The target was a 2EXR domain-containing protein from Verticillium, possibly a single domain of it: MTMFHPFSRLPAELRLHIWNLAAEPRRVMILGISCYSYEGGAMVGHELFTSRTPVPAVLHACCEARQLPSYRKAFASQFASAPESRQDYVWVDFAADTIQCSESLVWFSPEERPLIRHLRMEVYNQEDFEEEGMAMMRELTALKSLDILYGYDLKHWFGMYDWDFGVCSKNRIRLISSVTQEIWDEARCRQAGKKHLEEVVSDDRGSTD

The starting design was a 71-residue minibinder: MTDIDDFDLDSPDPQVFVLDKEEVDELARKIQAQLAENADPDKPSIVQLTMPERDPETGKLIAYVENLNRR

Modelled complex:
């Protein structure tokens, strides 16, 4: 059996469908860079992005594959323009790919915010995320799933399912230990919160945090 | 392993710190304070802070600091 049925003789719609089937969902890694300078008597700070996630292999196959409507050049306005940088953007299929980033990347540009559907975010400080990161989460108006990676005690998050995550459904939000890979869903987080409250109540006059 | 008190705004090389989150916040404040204290329009500083990974032995953040205008 030969593979040399002429691919080029297929209708363009079928060729593009085959290219789409060859594309696999990926995790696109975005690294944040906090930049500080002091200009005109004021501190200036902003975030830049970099990434080492390679170009999808299907996009190297031919010029036609680069026209796949599922892939877009993304985050270009936020990428670092350093001489050592190999990329001015990343290729993303927002419907299928998961954007993975650190907490320092919570301020995506307005042009990408409505495109992000799957986000995996490492959070270093739960209180900072509650104060500032949640505002960004509510601006991700297409968000379908959220993984929160955390390197400390997951019980720090026992009240998180009472927060307003915007459009993302609570059953699509997971808390993940970056150390043990343990995954907490809503039920597990609420169980931890109930256990904590029971400990506080059982100490009638005690103050326990 | 470098103490954040050893941070040198004028270092031509990236500086590496192994820190918990509170120490990273303190380092960020120290960077900003030194930028303000040593502001010089003839020798501007642009300092980048990133934390791409964790130390596998301690779980602490590995923070990289670089002044782009001193390289």
């Amino acid at each position: 059996m030969t593979m040399f049925h002429p691919f080029s003789r297929l209708p363009a719609e079928l060729r593009l469908h085959i290219w789409n089937l060859a594309a696999e969902p990926r995790r696109v890694m975005i690294l944040g860079i906090s930049c500080y300078s002091y200009e005109g008597g004021a501190m200036v700070g902003h975030e830049l992005f970099t990434s080492r996630t390679p170009v999808p292999a299907v996009l190297h196959a031919c010029c036609e594959a680069r026209q796949l409507p599922s892939y877009r050049k993304a985050f270009a306005s936020q990428f670092a323009s350093a001489p050592e940088s190999r990329q001015d953007y990343v290729w993303v299929d927002f419907a299928a790919d998961t954007i993975q980033c650190s907490e320092s990347l919570v301020w995506f540009s307005p042009e990408e915010r409505p495109l992000i559907r799957h986000l995996r975010m490492e959070v270093y400080n739960q209180e900072d995320f509650e104060e500032e990161g949640m505002a960004m989460m509510r601006e991700l108006t297409a968000l379908k799933s959220l993984d929160i990676l955390y390197g400390y005690d997951l019980k720090h998050w026992f009240g998180m399912y009472d927060w307003d995550f915007g459009v993302c459904s609570k059953n699509r939000i997971r808390l993940i230990s970056s150390v043990t890979q343990e995954i907490w869903d809503e039920a597990r987080c609420r169980q931890a919160g109930k256990k904590h409250l029971e400990e506080v109540v059982s100490d009638d006059r005690g103050s326990t945090d | 392993m470098t103490d954040i008190d050893d941070f040198d705004l004028d270092s031509p090389d990236p500086q590496v710190f192994v820190l918990d989150k509170e120490e990273v916040d303190e380092l960020a404040r120290k960077i900003q304070a030194q930028l303000a204290e040593n502001a010089d329009p003839d020798k501007p500083s642009i300092v980048q802070l990133t934390m791409p990974e964790r130390d596998p032995e301690t779980g602490k953040l590995i923070a990289y600091v670089e002044n782009l205008n001193r390289r």

The site centred on a target strand running from G32 to Y38. The binder's second strand paired with it through backbone hydrogen bonds, while the binder's first helix lay against target Y36, Y38, M43 and Y124. Binder loops added salt bridges to target E84 and E122. All structures and outcomes here were computed, and none was measured in an experiment.

The first step made I46P and M51Y in the binder. I46, in a loop, had grazed target Y36 and S37, while M51, in the second strand, had rested on target Y124 and made a backbone hydrogen bond to it. Upon these edits, the complex was predicted to form far less readily than with the starting design. No reliable pose emerged. Proline may have distorted the entry to the strand, or tyrosine may have crowded its far end.

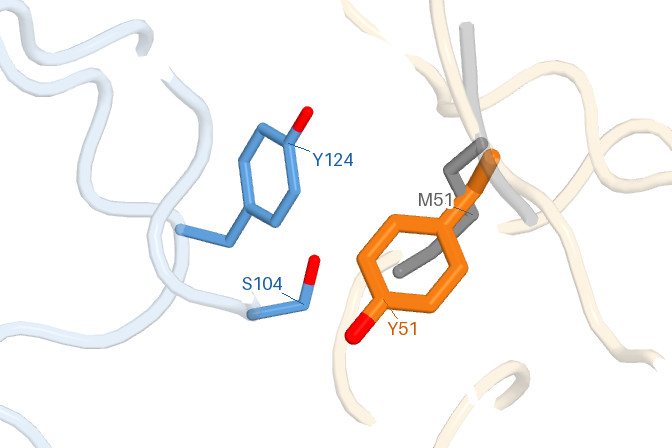
M51Y overlaid on the earlier pose, with the old side chain in gray, the new one in orange, and target S104 and Y124 in blue. Only one of the repeated predictions is pictured each time, with dashes for its possible hydrogen bonds; the text follows the consensus of the predictions, so the two can differ.

V47F and Q48L changed the second strand, where V47 had paired with the backbone of target Y36 and Q48 had touched target I33 and C35. Set against the running best, the variant showed far inferior predicted binding. It could not be placed with confidence, so no contacts explained the loss.

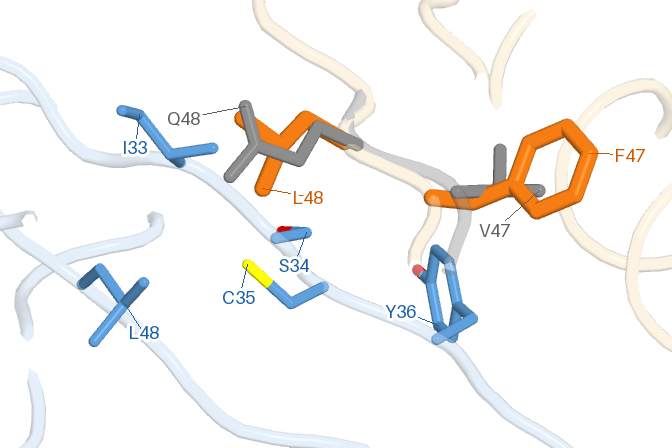
V47F and Q48L overlaid on the earlier pose, beside target I33, C35 and Y36.

The next step combined A36L, in the first helix, with L61Y, in the third strand. A36 had touched target Y38, and L61 had touched target Y124. The binder's modelled grip was greatly loosened. In a different pose, L36 met target T50, S51 and R52, and Y61 had no lasting partner. Either larger side chain may have fitted the original arrangement poorly.

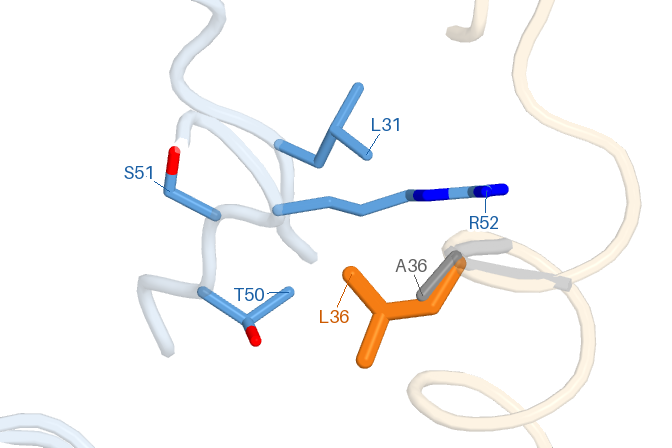
A36L near target T50, S51 and R52, with the old binder overlaid on the new pose.

Q32A and T50I followed. Binder Q32, in the helix, had lain against target Y36 and M43, while binder T50, in the strand, had touched target I33 and hydrogen-bonded to the backbone of target G32. Predicted affinity was lower than that of the running best. The pose changed, bringing A32 to target T50 and I50 to target Y36. Lost helix packing or the lost threonine hydroxyl could have let the binder slip.

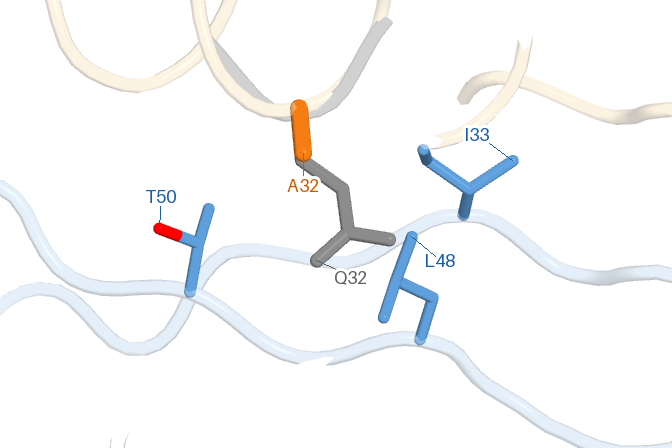
Q32A near target I33, L48 and T50, with the old binder overlaid on the new pose.

A36I altered the contact with target Y38, and L49M replaced a strand residue that had paired with target S34 and touched target Y36. With these edits introduced, binding was predicted to weaken. I36 reached target M43 as well as Y38, and M49 kept the backbone pairing but left target Y36. The added helix bulk or the more flexible methionine may have worsened the fit.

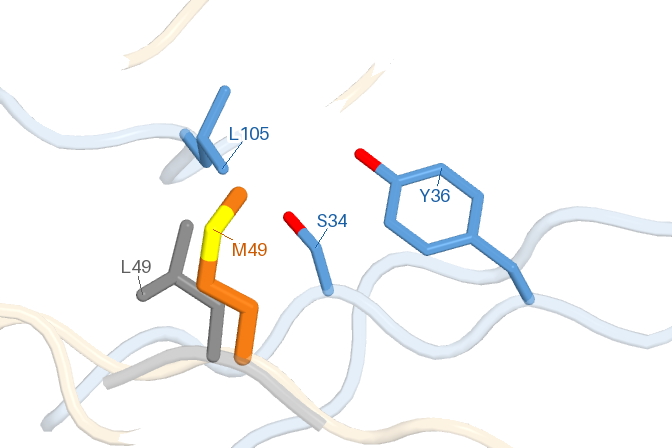
L49M beside target S34, Y36 and L105.

Q32W and A36F put aromatic rings at helix positions that had faced target Y36, M43 and Y38. The variant's computed engagement with the target faded sharply. No dependable pose was found, perhaps because such large rings could not fit between the helix and the target.

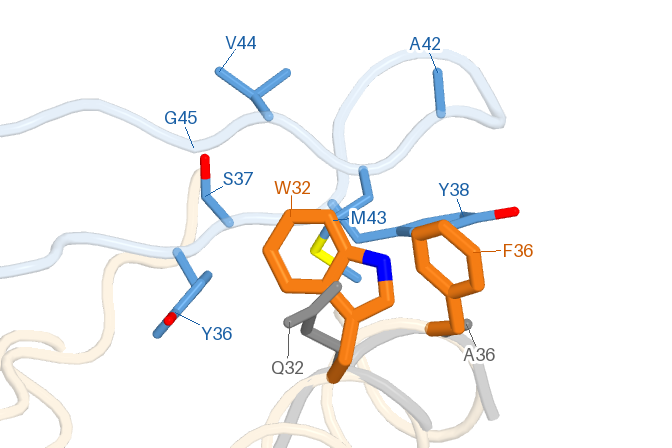
Q32W and A36F overlaid on the earlier pose, near target Y36, Y38 and M43.

A28E came with M51Q. A28, in the helix, had only brushed target Y36, and M51 had leaned on target Y124. Upon these edits, the modelled complex formed more readily, and the variant became the running best. E28 lay against target Y36 and hydrogen-bonded to it. Q51 paired backbone to backbone with target G32 and made further hydrogen bonds to the backbones of target G32 and S102. Nearby, binder E53 gained contact with target L31 and a salt bridge to target R52. The polar side chains probably secured the helix and extended the strand pairing, though neither edit was tested alone.

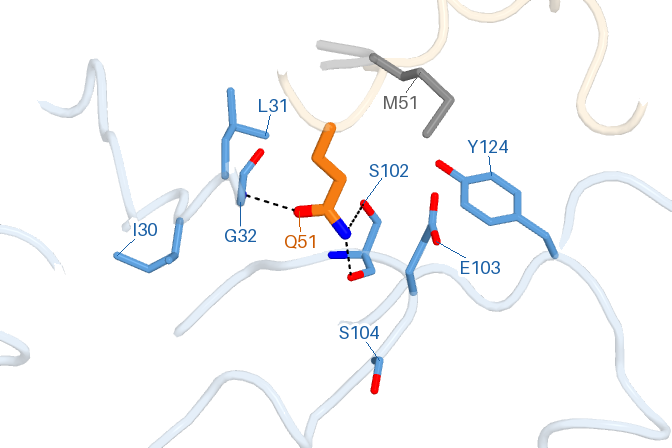
M51Q among target L31, G32, S102 and Y124.

With E28 and Q51 carried forward, the next step made E28K and I31E. E28 had held the hydrogen bond to target Y36, which I31, a helical turn away, had only skimmed. Against the running best, predicted binding was far inferior. The binder's placement was uncertain. Lysine cannot accept a hydrogen bond as glutamate can, and a charge at position 31 may also have been costly.

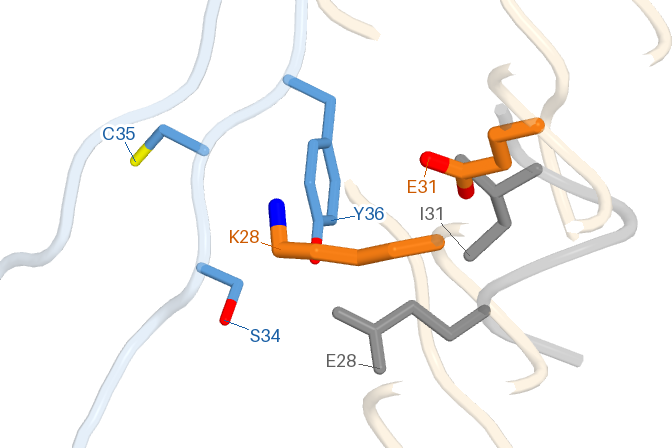
E28K and I31E overlaid on the earlier pose, beside target S34, C35 and Y36.

E28A and E53D shortened the glutamate bonded to target Y36 and the loop glutamate that had met target L31 and R52. The predicted grip was thereby loosened. A28 and D53 scarcely reached target Y36 and R52, respectively, and binder Q51 lost its bonds to target G32. This suggested that Q51 relied on support from one or both glutamates.

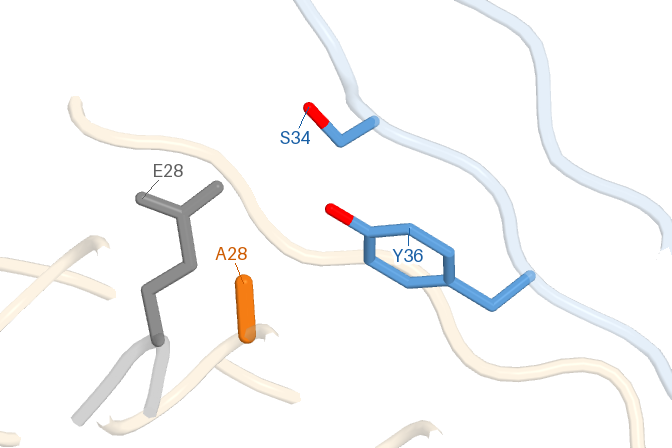
E28A beside target S34 and Y36.

V47A and E53M changed the strand residue paired with target Y36 and the salt-bridge partner of target R52. Computed affinity was much lower than that of the running best. No trustworthy pose resulted. Methionine cannot form a salt bridge and alanine favors strands less than valine does, so either could have contributed.

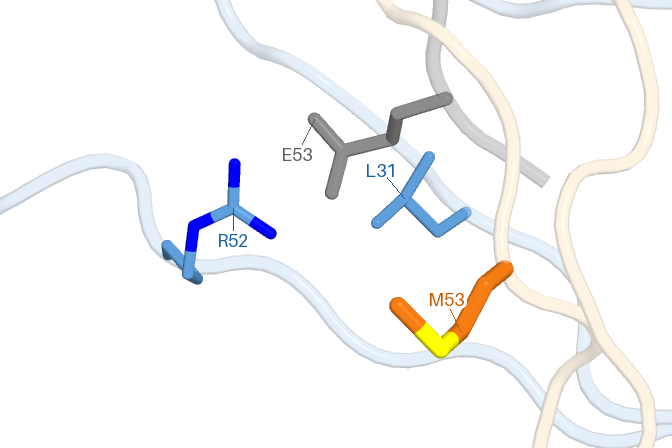
E53M overlaid on the earlier pose, near target L31 and R52.

Q51G and E53L came next. Q51 had bonded to target G32 and S102, and E53 had met target L31 and R52. With both edits in place, binding was expected to weaken greatly. The prediction settled on no clear arrangement, plausibly because the end of the strand had lost its polar anchors.

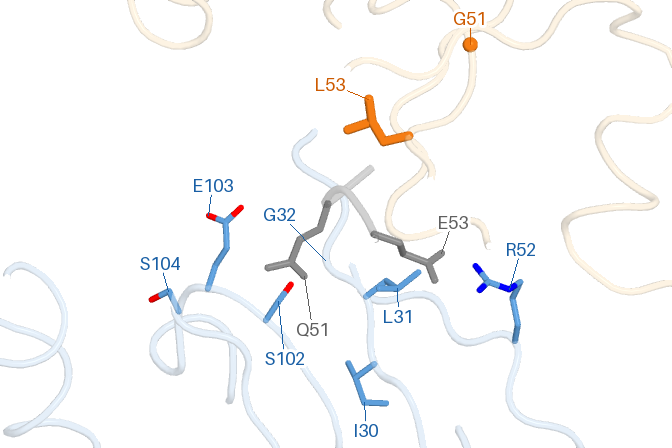
Q51G and E53L overlaid on the earlier pose, near target L31, G32, R52 and S102.

I31Y enlarged a helix residue at the fringe of target Y36, and L61A trimmed the leucine resting on target Y124. Modelled engagement fell steeply. There was no reliable pose to inspect, but removing the leucine's nonpolar contact with the tyrosine ring was one possible cause.

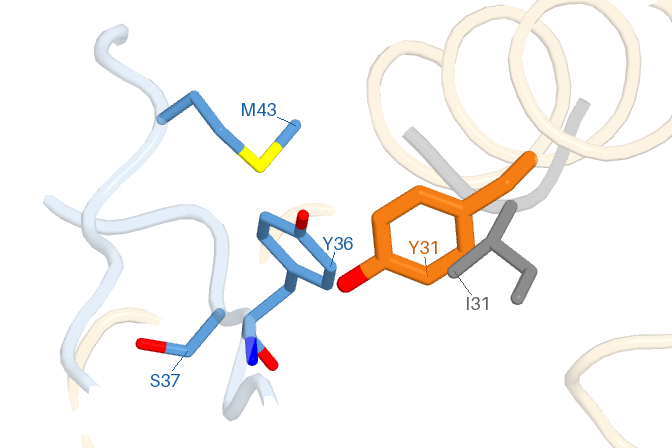
I31Y overlaid on the earlier pose, near target Y36, S37 and M43.

A36V and Q51A altered the alanine against target Y38 and the glutamine bonded to target G32 and S102. Upon these edits, the complex was predicted to form less readily. V36 still touched target Y38, but A51 lost the glutamine's bonds, and binder E53 let go of target L31 and R52. Binder positions 51 and 53 again seemed to work together, although valine's bulk may also have mattered.

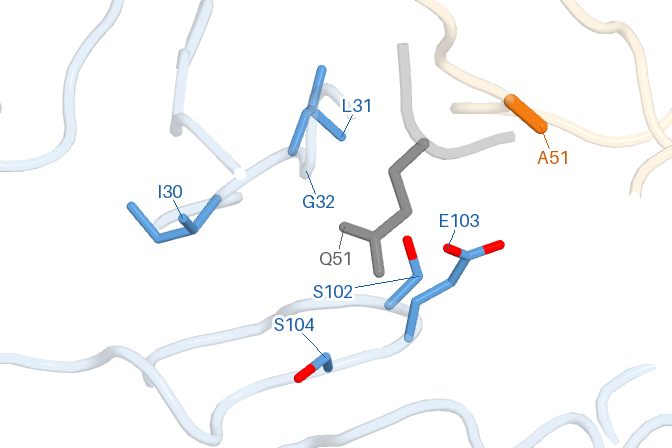
Q51A among target L31, G32 and S102.

A36G removed the methyl group facing target Y38, and R71Q replaced the terminal arginine that had bridged to target E84. Set against the running best, the variant was about equal in predicted binding and was not carried forward. G36 made only slight contact and Q71 had no stable partner, while binder Q48 and E66 gained a hydrogen bond and a salt bridge, respectively, to target R86. The old contacts may have been dispensable, or the new ones may have compensated.

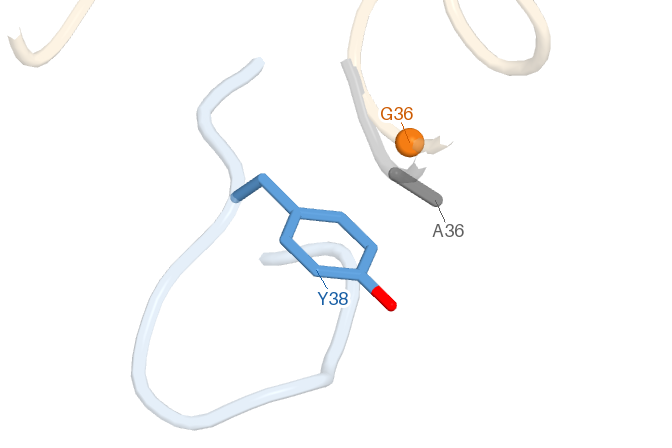
A36G beside target Y38.

The binder was then altered by Q32M and P52G. Q32 had lain against target Y36 and M43, and P52, just past the second strand, had grazed target S102 and Y124. The modelled grip tightened, and this variant became the running best. M32 kept the same partners, and G52 made only light contact. Binder E22 gained a hydrogen bond to target Y152 and binder R54 reached target S178, while Q51 kept its backbone pairing with target G32 but lost its other contacts there. Methionine may have suited the nonpolar patch better, and glycine may have let the loop adjust, but their shares could not be separated.

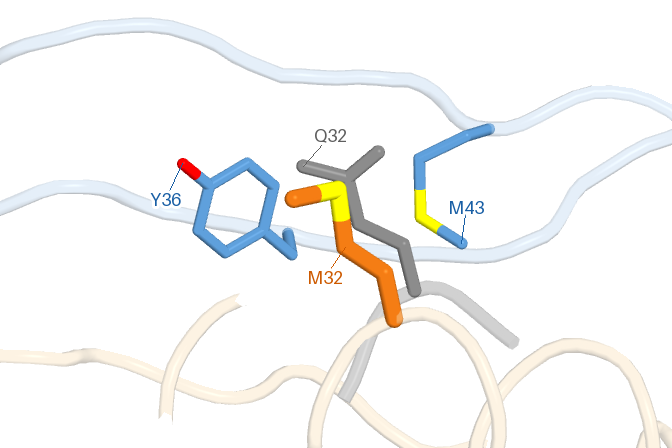
Q32M beside target Y36 and M43.

On that background came K21Y and R54Q. K21, in the helix, had touched target Y124, and R54, in the loop, had made a salt bridge to target E122 and a hydrogen bond to target S178. Predicted affinity was far lower. Y21 still touched target Y124 and Q54 still touched target E122, but the arginine's polar bonds were gone, as was the bond from binder E22 to target Y152. Losing arginine's charge and reach was a likely contributor.

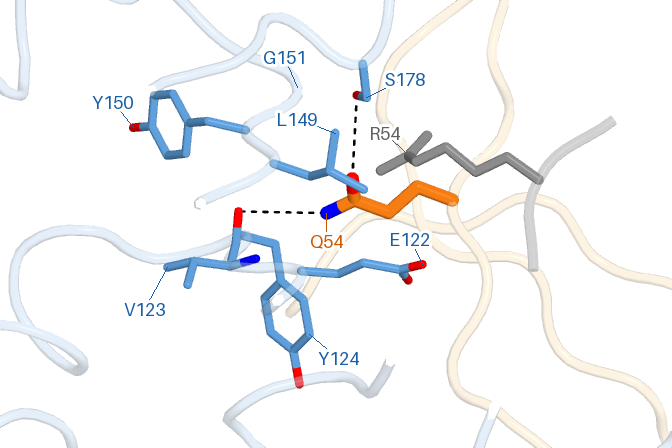
R54Q near target E122, Y124 and S178.

E28K and L35E changed the helix where E28 had bonded to target Y36 and L35 had nestled against target Y36 and M43. With these edits introduced, computed binding weakened greatly. Both new side chains made only glancing contact. The likely costs were the lost hydrogen bond and a charge facing a largely nonpolar patch.

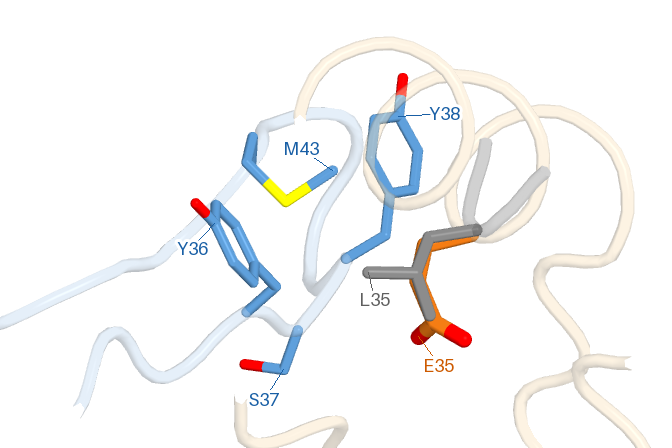
L35E near target Y36, Y38 and M43.

G52D and L61K replaced the loop glycine, which had lightly touched target M29, L31, S102 and Y124, and the leucine on target Y124. Predicted engagement faded sharply. D52 hydrogen-bonded to target G32 and S102, and K61 bridged to target E122 and bonded to target Y124. However, binder E22 lost its bond to target Y152, and binder E28 and T50 lost packing against target Y36 and L31, respectively. The new bonds may not have repaid those losses and the cost of stripping water from charged groups.

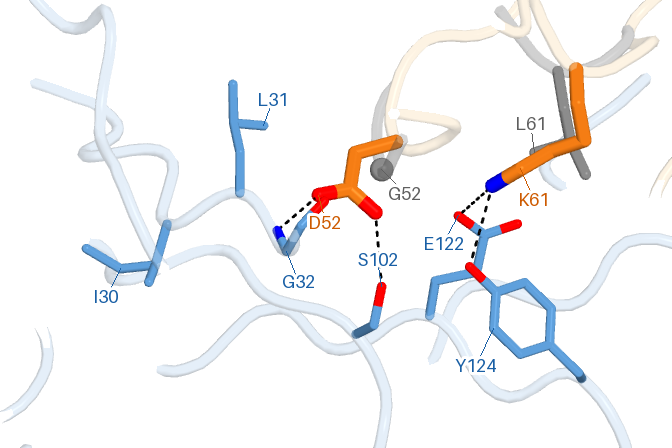
G52D and L61K among target L31, G32, S102, E122 and Y124.

The best design overall carried A28E, Q32M, M51Q and P52G, and was predicted to bind far better than the start, with a confidently modelled interface: MTDIDDFDLDSPDPQVFVLDKEEVDELERKIMAQLAENADPDKPSIVQLTQGERDPETGKLIAYVENLNRR

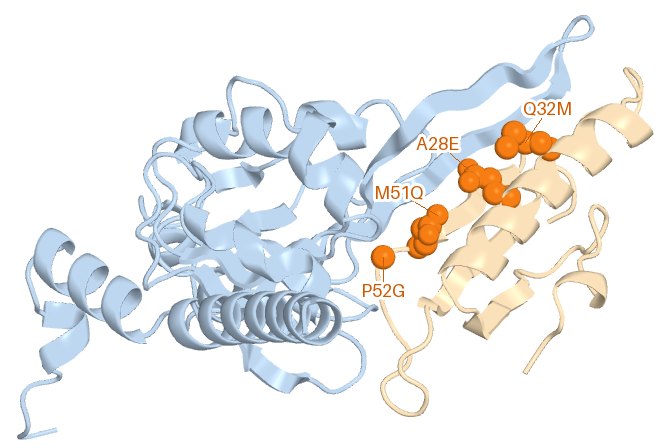
The final complex, with the target in pale blue, the binder in pale orange and the side chains that differ from the start as orange spheres.

Because the edits came in pairs, preferences at single positions remained inferences. The predictions favored a binder strand whose positions 47, 49 and 51 paired with the backbone of target Y36, S34 and G32, with glutamine at 51. On the binder's helix, they favored glutamate at 28 to hydrogen-bond with target Y36, nonpolar methionine and leucine at 32 and 35 against target Y36 and M43, and a small residue at 36 facing target Y38. Beyond the strand, they favored glycine at 52, glutamate at 53 for target R52, arginine at 54 for target E122 and S178, and leucine at 61 for target Y124. The salt bridge from binder R71 appeared replaceable.

The predictions disfavored variants with anything larger than alanine at binder position 36, new aromatic rings along the interface, lysine at 28, or charges at 31, 35, 52 and 61. They also disfavored those that altered positions 46 to 50 or gave up the side chains of Q51, E53 or R54.